Q: What is the target, and where is the site?

A: It is a bacterial DUF6566 domain-containing protein, possibly just one domain of it. The site combines a helical surface with neighboring loops. The structures and outcomes discussed here are model predictions, untested by experiment.

Q: The target sequence is: MQYFKGRSHAMNGIPYKGYEIRPTPMQLADTGEWNMELYISKDSGNEITERKFSAGNTFTTKEEAIQHCINFGKQIIDGKSENCTVADL

The binder is an antibody Fv, numbered sequentially along each chain, and it starts as: VH: QVQLQQSGPEDVKPGASVKISCKASGYSISSSNARWNWVKQSPGKGLEWLAHIFANGYPFYNPSLKSRATLTVDKSSSTVYLELRSLTSEDSSVYYCARDYRSDGTKEMDYWGQGTTVTVSS VL: DIVMTQTPSSLPVSLGDQASISCRSSQSLLTDNGINLLEWYLQKPGQSPKLLIYKASNRFSGVPDRFSGSGSGTDFTLKISRVEAEDLGIYYCFQGYTGIYTFGAGTKLELK

The two are predicted to dock like this:
């Protein structure tokens, strides 16, 4: 699991309820579509931990994929995802 | 040949909830390539995209729903559901389900249900 | 949100006329792969909407060749070369570029 640290007021990730959501969609070579892949991180003062999430969904544009990553990340943090959690971070 | 059949009309009072179904036939709802959309049409207004859900259960909602909606998929019956809660007269509309599939990498709402009329009246 | 502006709101025609409907988006709908994520739908009276045009210019299956879509980026046009009675109804443009996905307000094609 990689650690990432935001370095500026600019957008390495989106803060949400004490976590940081960082969209990392990748463009698929065969279709040109973008996957829903993201990291959620938490800074607990002593360490920064993070977890990678994906759900197999794809989107036509990078912008669409980023928005869905943020939406999915918020659902995970809110405990509204059946298969994905950050409660143990 | 895909067909989408929606549940029948609903007459309800303010504050109630409704659950609208959209049953797909001629297409496996478990296909990862499709999104199942809900579109609202109010009297005197045009079309408003509300939400979609993928077969894997991942939903995405228009904020205009104010967290009053839940989409679910039942793969065993090939049925998608839209639940709307805390209804007001502003929710009186026709609600359409529509498939958006991506086998060629594009979005297109190619099959639509017949619509479900919801009437919220005191 | 991407705002979709359609003009005109109402388009009175005689059968056999050419009709032209404009849709402008508040941001470009052109992908890095050269695809415009713009669609046109027709809703006839008492019916569900039906897909006419996808990717700005591609006719959906069964759509007559008198319908044509054109444009790129932010400016799009739907043309009907010879209006028939079955073409009457409300036309909507739609962007699938990013969520929140949005329709234009509609253009009512109606007889004079």
């Amino acid at each position: 699991m990689q650690y990432f640290k935001g370095r500026s007021h600019a957008m390495n990730g989106i803060p949400y309820k004490g976590y940081e959501i960082r969209p990392t969609p990748m463009q698929l070579a065969d279709t040109g579509e973008w996957n829903m892949e993201l990291y959620i991180s938490k800074d607990s003062g002593n360490e920064i931990t993070e977890r990678k999430f994906s759900a197999g969904n794809t989107f036509t544009t990078k912008e669409e994929a980023i928005q869905h990553c943020i939406n999915f990340g918020k659902q995970i943090i809110d405990g509204k995802s059946e298969n994905c959690t950050v409660a143990d971070l | 040949q895909v067909q989408l059949q929606q549940s029948g009309p609903e007459d309800v009072k303010p504050g109630a909830s409704v659950k609208i179904s959209c049953k797909a036939s001629g297409y496996s709802i478990s296909s990862s390539n499709a999104r199942w959309n809900w579109v609202k049409q109010s009297p005197g207004k045009g079309l408003e995209w509300l939400a979609h859900i993928f077969a894997n259960g991942y939903p995405f909602y228009n904020p205009s729903l104010k967290s009053r909606a839940t989409l679910t998929v039942d793969k065993s019956s090939s049925t998608v559901y839209l639940e709307l809660r805390s209804l007001t007269s502003e929710d009186s509309s026709v609600y359409y389900c529509a498939r958006d599939y991506r086998s060629d990498g594009t979005k297109e709402m190619d099959y639509w249900g017949q619509g479900t009329t919801v009437t919220v009246s005191s | 949100d991407i705002v979709m502006t359609q003009t005109p709101s109402s388009l009175p025609v005689s059968l056999g006329d050419q009709a032209s409907i404009s849709c402008r988006s508040s941001q470009s709908l052109l992908t890095d792969n050269g695809i415009n994520l713009l669609e046109w739908y027709l809703q006839k009276p008492g019916q569900s909407p039906k897909l006419l045009i996808y990717k700005a210019s591609n006719r959906f299956s069964g759509v007559p060749d008198r319908f044509s879509g054109s444009g790129s980026g932010t400016d799009f046009t739907l043309k009907i070369s010879r209006v028939e009675a079955e073409d009457l109804g409300i036309y909507y443009c739609f962007q699938g570029y990013t969520g929140i996905y949005t329709f234009g307000a509609g253009t009512k094609l109606e007889l004079k």

Which target residues form the site?

A: The helical part comprises E63, E64, Q67, H68, N71, F72 and Q75, and the loops supply E33, M36 and A55 through T61. Binder residues are always marked heavy or light. Each trial is compared with the baseline, the best design up to that point.

Q: The first trial is light T98V, in CDR-L3, where the threonine hydrogen-bonds to target Q67. What happens?

A: Predicted binding is improved, and the replacement enters the baseline. Valine packs against Q67, and heavy P59 gains packing with target Q75. Valine has threonine's shape with a methyl in place of the hydroxyl, so this spot may suit nonpolar contact better than a hydrogen bond.

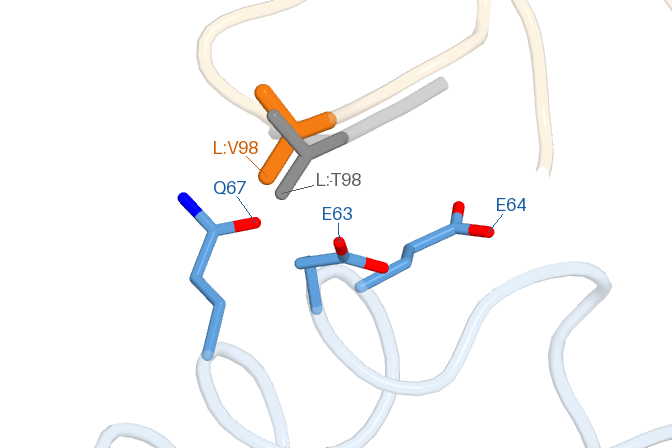
Light T98V beside target E63, E64 and Q67, with the old side chain gray, the new one orange and target residues blue. Here and below, any dashes link polar atoms that lie close in one sampled model; some don't hold up in repeat predictions, and the text doesn't count them.

Q: Heavy F60, in CDR-H2, rests against target H68 and N71. What does F60Y do?

A: Predicted binding is essentially unchanged, so the baseline keeps phenylalanine. Tyrosine lies against the same residues, suggesting that the ring does the work and the added hydroxyl is simply tolerated.

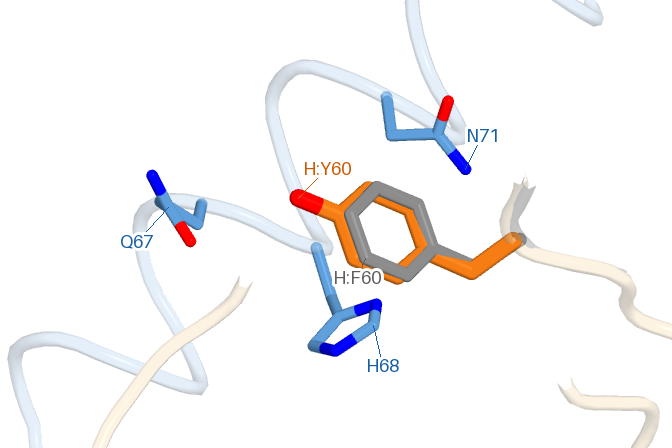
Heavy F60Y with target Q67, H68 and N71.

Q: And heavy F60N, at that same contact with target H68 and N71?

A: It is predicted to impair binding severely and is dropped. The complex cannot be placed reliably, so there are no new contacts to describe. A small amide probably cannot cover the surface that the ring does.

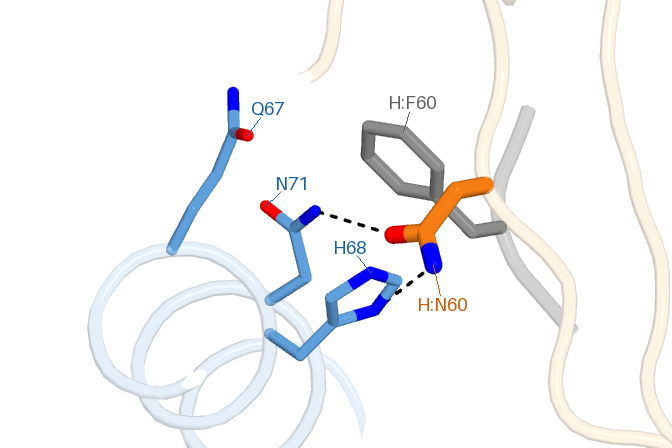
Heavy F60N with target Q67, H68 and N71.

Q: What about serine in place of that ring, heavy F60S?

A: Predicted binding is greatly reduced, with no dependable pose, and phenylalanine stays. Serine offers a hydroxyl, as tyrosine does, but presumably lacks the bulk to pack against target H68 and N71.

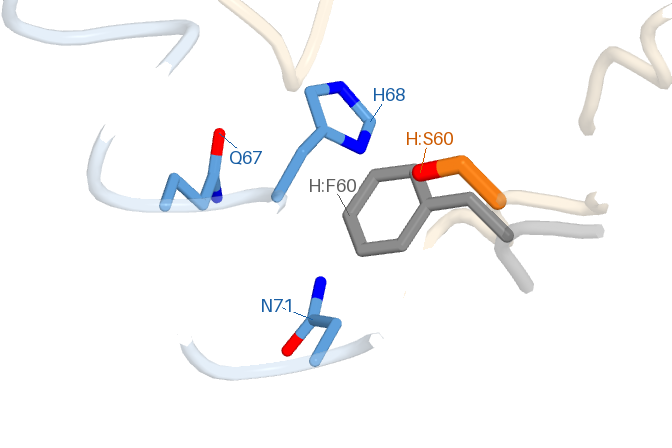
Heavy F60S with target Q67, H68 and N71.

Q: Heavy N56, also in CDR-H2, hydrogen-bonds to target N57. How does N56K fare?

A: Predicted binding is sharply reduced, and the replacement is discarded. The binder's position becomes uncertain. Asparagine can both donate and accept hydrogen bonds at short reach, whereas lysine is long, charged and only a donor, which may be a poor fit for this target loop.

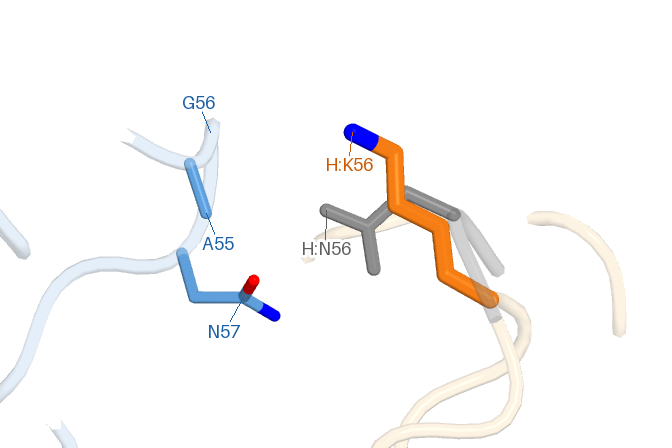
Heavy N56K with target A55, G56 and N57.

Q: The next trial pairs light Y97L with light V98S. The tyrosine packs on target T61 and E63 and hydrogen-bonds to E63, while the valine lies against Q67. What is the result?

A: The pair is predicted to impair binding badly, and neither is kept. No trustworthy arrangement emerges. Losing an aromatic ring and the adjacent nonpolar contact could loosen CDR-L3 from the target, but the effects cannot be separated.

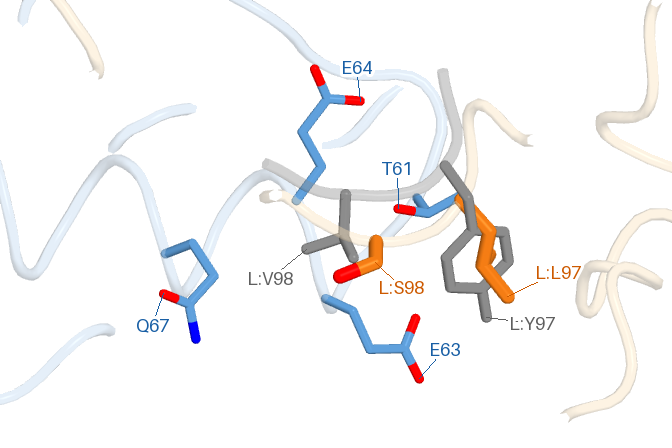
Light Y97L and V98S with target T61, E63, E64 and Q67.

Q: Heavy H52, in CDR-H2, only grazes target H68. What follows from H52T?

A: Predicted binding is about the same, and histidine remains. Threonine makes no lasting target contact. Elsewhere, heavy R35 loses its salt bridge to target E64, and heavy Y58 loses its hydrogen bond to the backbone of target H68. The contacts do not explain why these losses cost so little.

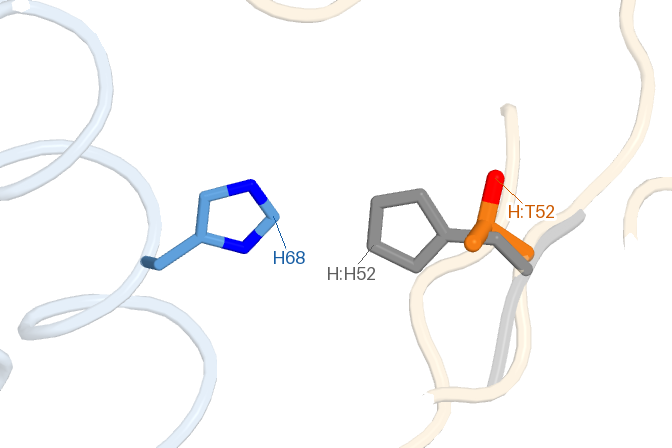
Heavy H52T with target H68.

Q: Back at heavy F60, which packs against target H68 and N71, what does F60H give?

A: Predicted binding is strongly reduced, with no credible pose, so the baseline stands. Histidine is aromatic, but its ring is smaller and more polar than phenylalanine's. Aromatic character alone appears to be insufficient.

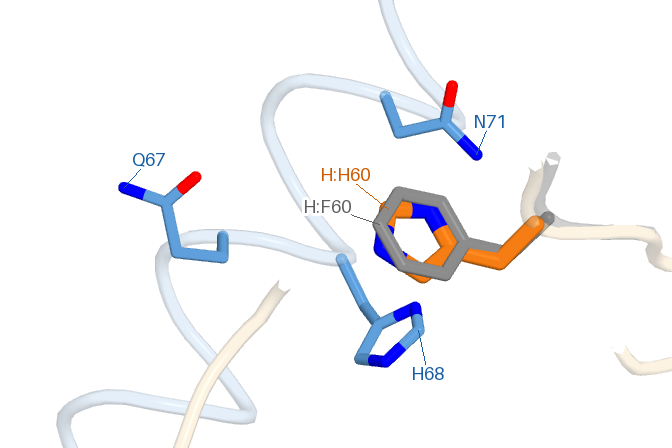
Heavy F60H with target Q67, H68 and N71.

Q: Heavy Y58, in CDR-H2, packs against target M36, N57, H68, F72 and Q75, and hydrogen-bonds to N71 and to H68, including its backbone. What about Y58S?

A: This is predicted to impair binding greatly and is not adopted. The complex has no well-defined pose. Serine probably leaves empty the space that tyrosine fills between the target's helix and loops.

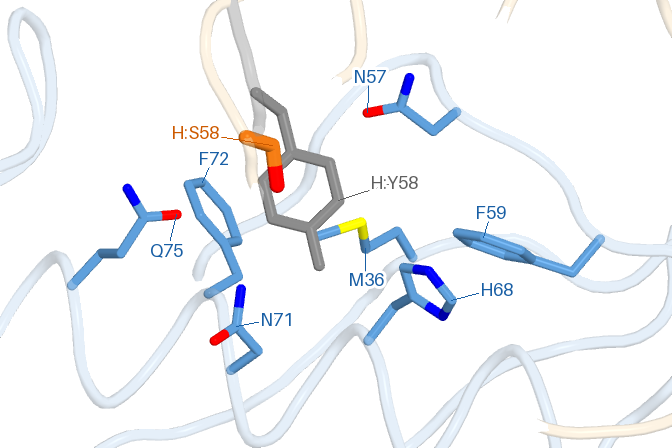
Heavy Y58S with target M36, N57, F59, H68, N71, F72 and Q75.

Q: Heavy R35, in CDR-H1, forms a salt bridge with target E64. How does R35Y turn out?

A: Predicted binding is heavily reduced, the pose is unresolved, and arginine stays. Tyrosine cannot pair charges with the glutamate. Yet that bridge also disappears with heavy H52T at little cost, so a poor fit of the rigid ring may be part of the explanation.

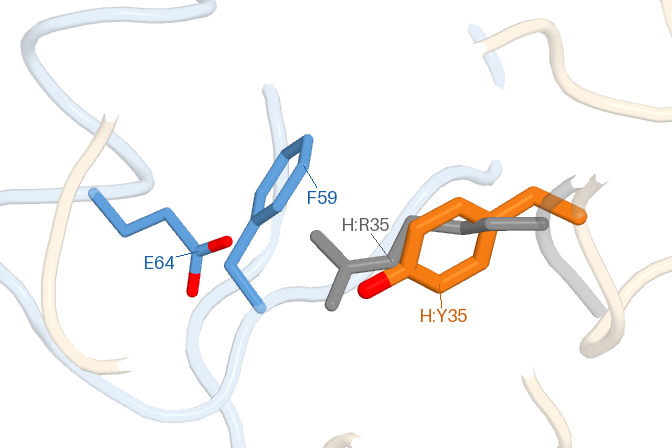
Heavy R35Y with target F59 and E64.

Q: What if leucine takes over the contact with target H68 and N71, as heavy F60L?

A: Predicted binding is again much reduced, without a reliable pose, and the replacement is set aside. Leucine is hydrophobic but branched rather than flat. Together, the variants here suggest a need for the broad, six-membered ring shared by phenylalanine and tyrosine.

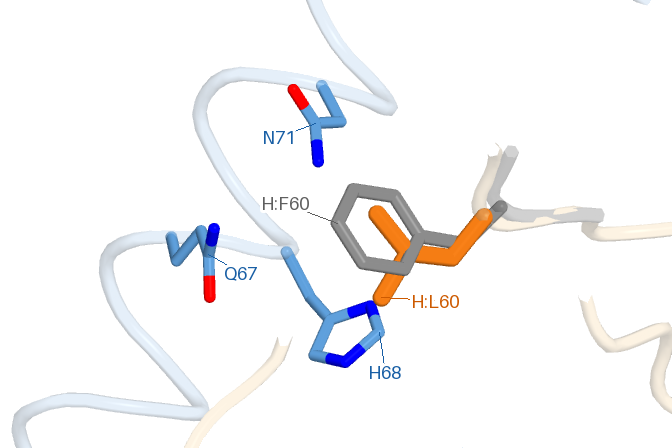
Heavy F60L with target Q67, H68 and N71.

Q: Now heavy Y58L comes with heavy R102K. The tyrosine has its broad packing and its hydrogen bonds to target H68 and N71, while the arginine, in CDR-H3, just brushes target E33. What happens?

A: Predicted binding is roughly unchanged, and neither replacement is carried forward. Leucine still packs against target M36 and F72, while lysine has no stable target contact. Heavy H52 gains a hydrogen bond to target H68, as light Y101 loses its own, and the heavy P59 backbone loses its bond to target Q75.

Compared with serine, leucine suggests that nonpolar bulk against M36 and F72 matters more than tyrosine's hydrogen bonds. The accompanying replacement makes that inference tentative.

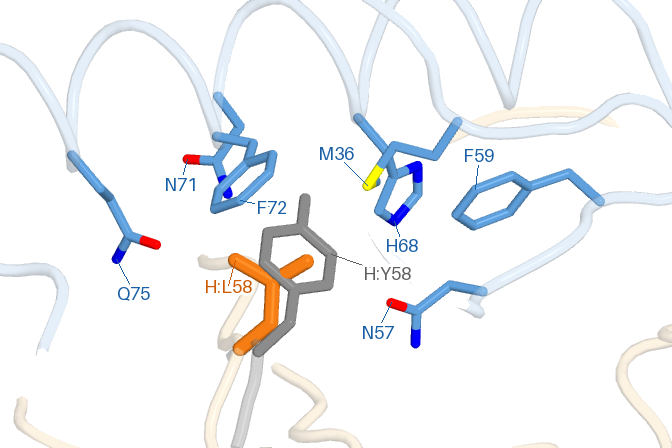
Heavy Y58L with target M36, N57, F59, H68, N71, F72 and Q75.

Q: Light G99, in CDR-L3, hydrogen-bonds through its backbone to target Q67. What does G99P do?

A: It is predicted to improve binding, and joins light V98 in the baseline. The hydrogen bond gives way to packing against target E64, Q67 and H68. Proline's ring supplies nonpolar surface where glycine has no side chain, and may also stiffen the loop in a suitable shape.

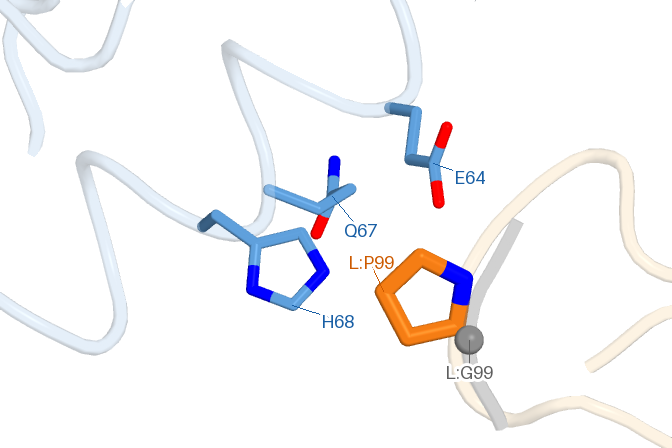
Light G99P with target E64, Q67 and H68.

Q: Consider heavy G105S with light G96A. The heavy glycine, in CDR-H3, makes backbone hydrogen bonds to target E33 and T60, and the light one, in CDR-L3, has only a faint contact with E64. How do they fare?

A: Predicted binding is markedly reduced, so both glycines stay. Neither new residue holds a consistent target contact. Glycine permits tight approaches and unusual backbone angles, so even small side chains might disturb these loops, though either replacement could be responsible.

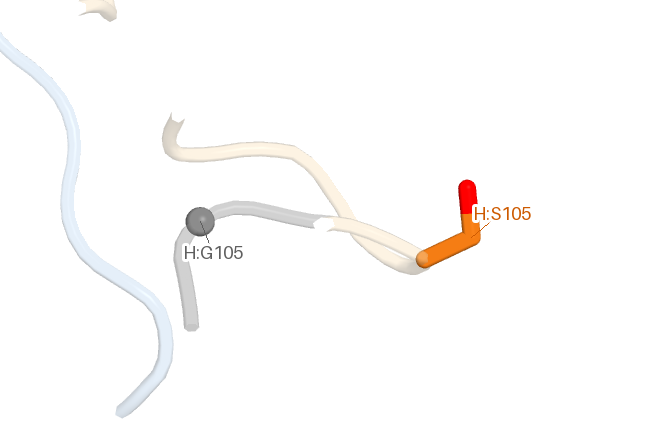
Heavy G105S, with the old binder laid onto the new pose and no target residue near enough to draw.

Q: Light L37, in CDR-L1, sits against target T60. What is the effect of L37Q?

A: It is predicted to impair binding substantially, and leucine is retained. Glutamine still touches T60, so the contacts alone do not account for the drop. One possibility is that a polar amide is a poorer partner for the threonine's methyl group.

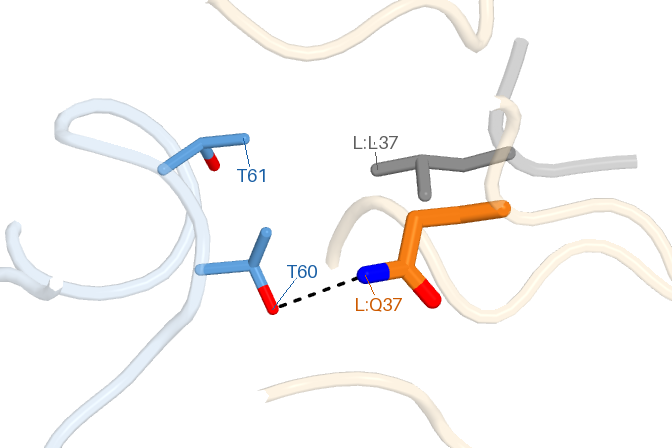
Light L37Q with target T60 and T61.

Q: Heavy F60Y is now combined with heavy E108N. The phenylalanine packs against target H68 and N71, and the glutamate, in CDR-H3, has no persistent target contact. What comes of it?

A: Predicted binding is improved, and both enter the baseline. Tyrosine keeps the ring's contacts, and asparagine makes no regular contact with the target. The light Y97 backbone gains a hydrogen bond to target T61, while the heavy T106 backbone loses one to T60 and light T31 stops packing on T61.

Removing a negative charge might help against a site bearing E33, E63 and E64. However, heavy F60Y alone was neutral on an earlier baseline and heavy E108N is never tried alone, so the gain belongs to the pair.

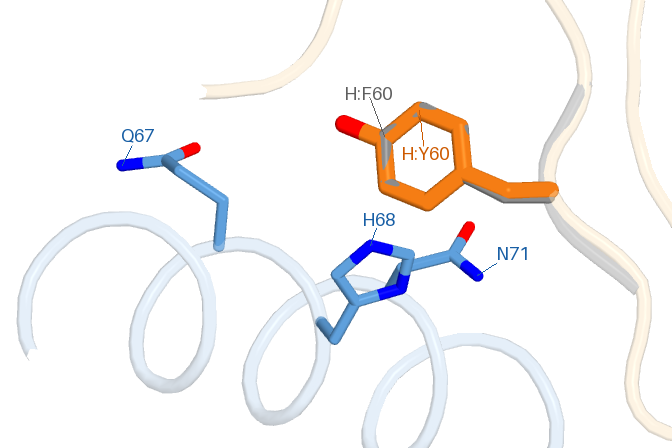
Heavy F60Y with target Q67, H68 and N71.

Q: Which design is best overall?

A: The one carrying light T98V and G99P with heavy F60Y and E108N. Its predicted binding is greatly improved over the start, and its interface is modelled with confidence. Its sequence is: VH: QVQLQQSGPEDVKPGASVKISCKASGYSISSSNARWNWVKQSPGKGLEWLAHIFANGYPYYNPSLKSRATLTVDKSSSTVYLELRSLTSEDSSVYYCARDYRSDGTKNMDYWGQGTTVTVSS VL: DIVMTQTPSSLPVSLGDQASISCRSSQSLLTDNGINLLEWYLQKPGQSPKLLIYKASNRFSGVPDRFSGSGSGTDFTLKISRVEAEDLGIYYCFQGYVPIYTFGAGTKLELK

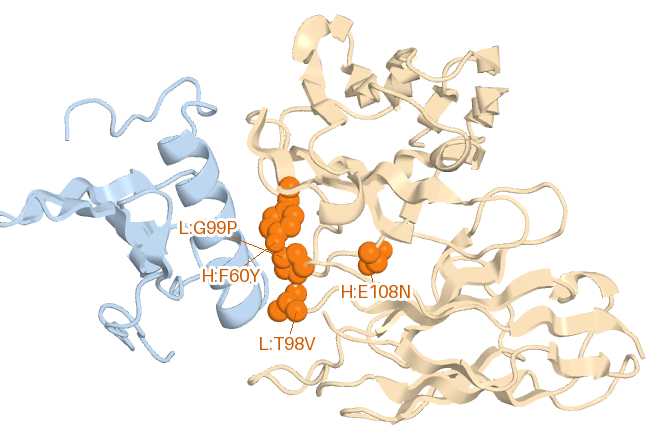
The whole final complex, with the target pale blue, the binder pale orange and the side chains that differ from the start as orange spheres.

Q: What does this target want from a binder?

A: The predictions favor close packing along its helix. Heavy position 60 needs phenylalanine or tyrosine against target H68 and N71, and heavy 58 appears to need a bulky hydrophobic side chain against M36 and F72. Valine and proline suit light 98 and 99, which in the final design cover target E63, E64, Q67 and H68.

Around that core, they favor keeping heavy R35 opposite target E64, heavy N56 beside N57, and light L37 against T60. The final interface also uses heavy F54, heavy P59 and light Y101, though no trial replaces them.

They argue against small, polar or aliphatic residues at heavy 60, serine at heavy 58, lysine at heavy 56, tyrosine at heavy 35 and glutamine at light 37. Also best avoided are the joint replacement of light Y97 and V98 by leucine and serine, and adding side chains at both heavy G105 and light G96.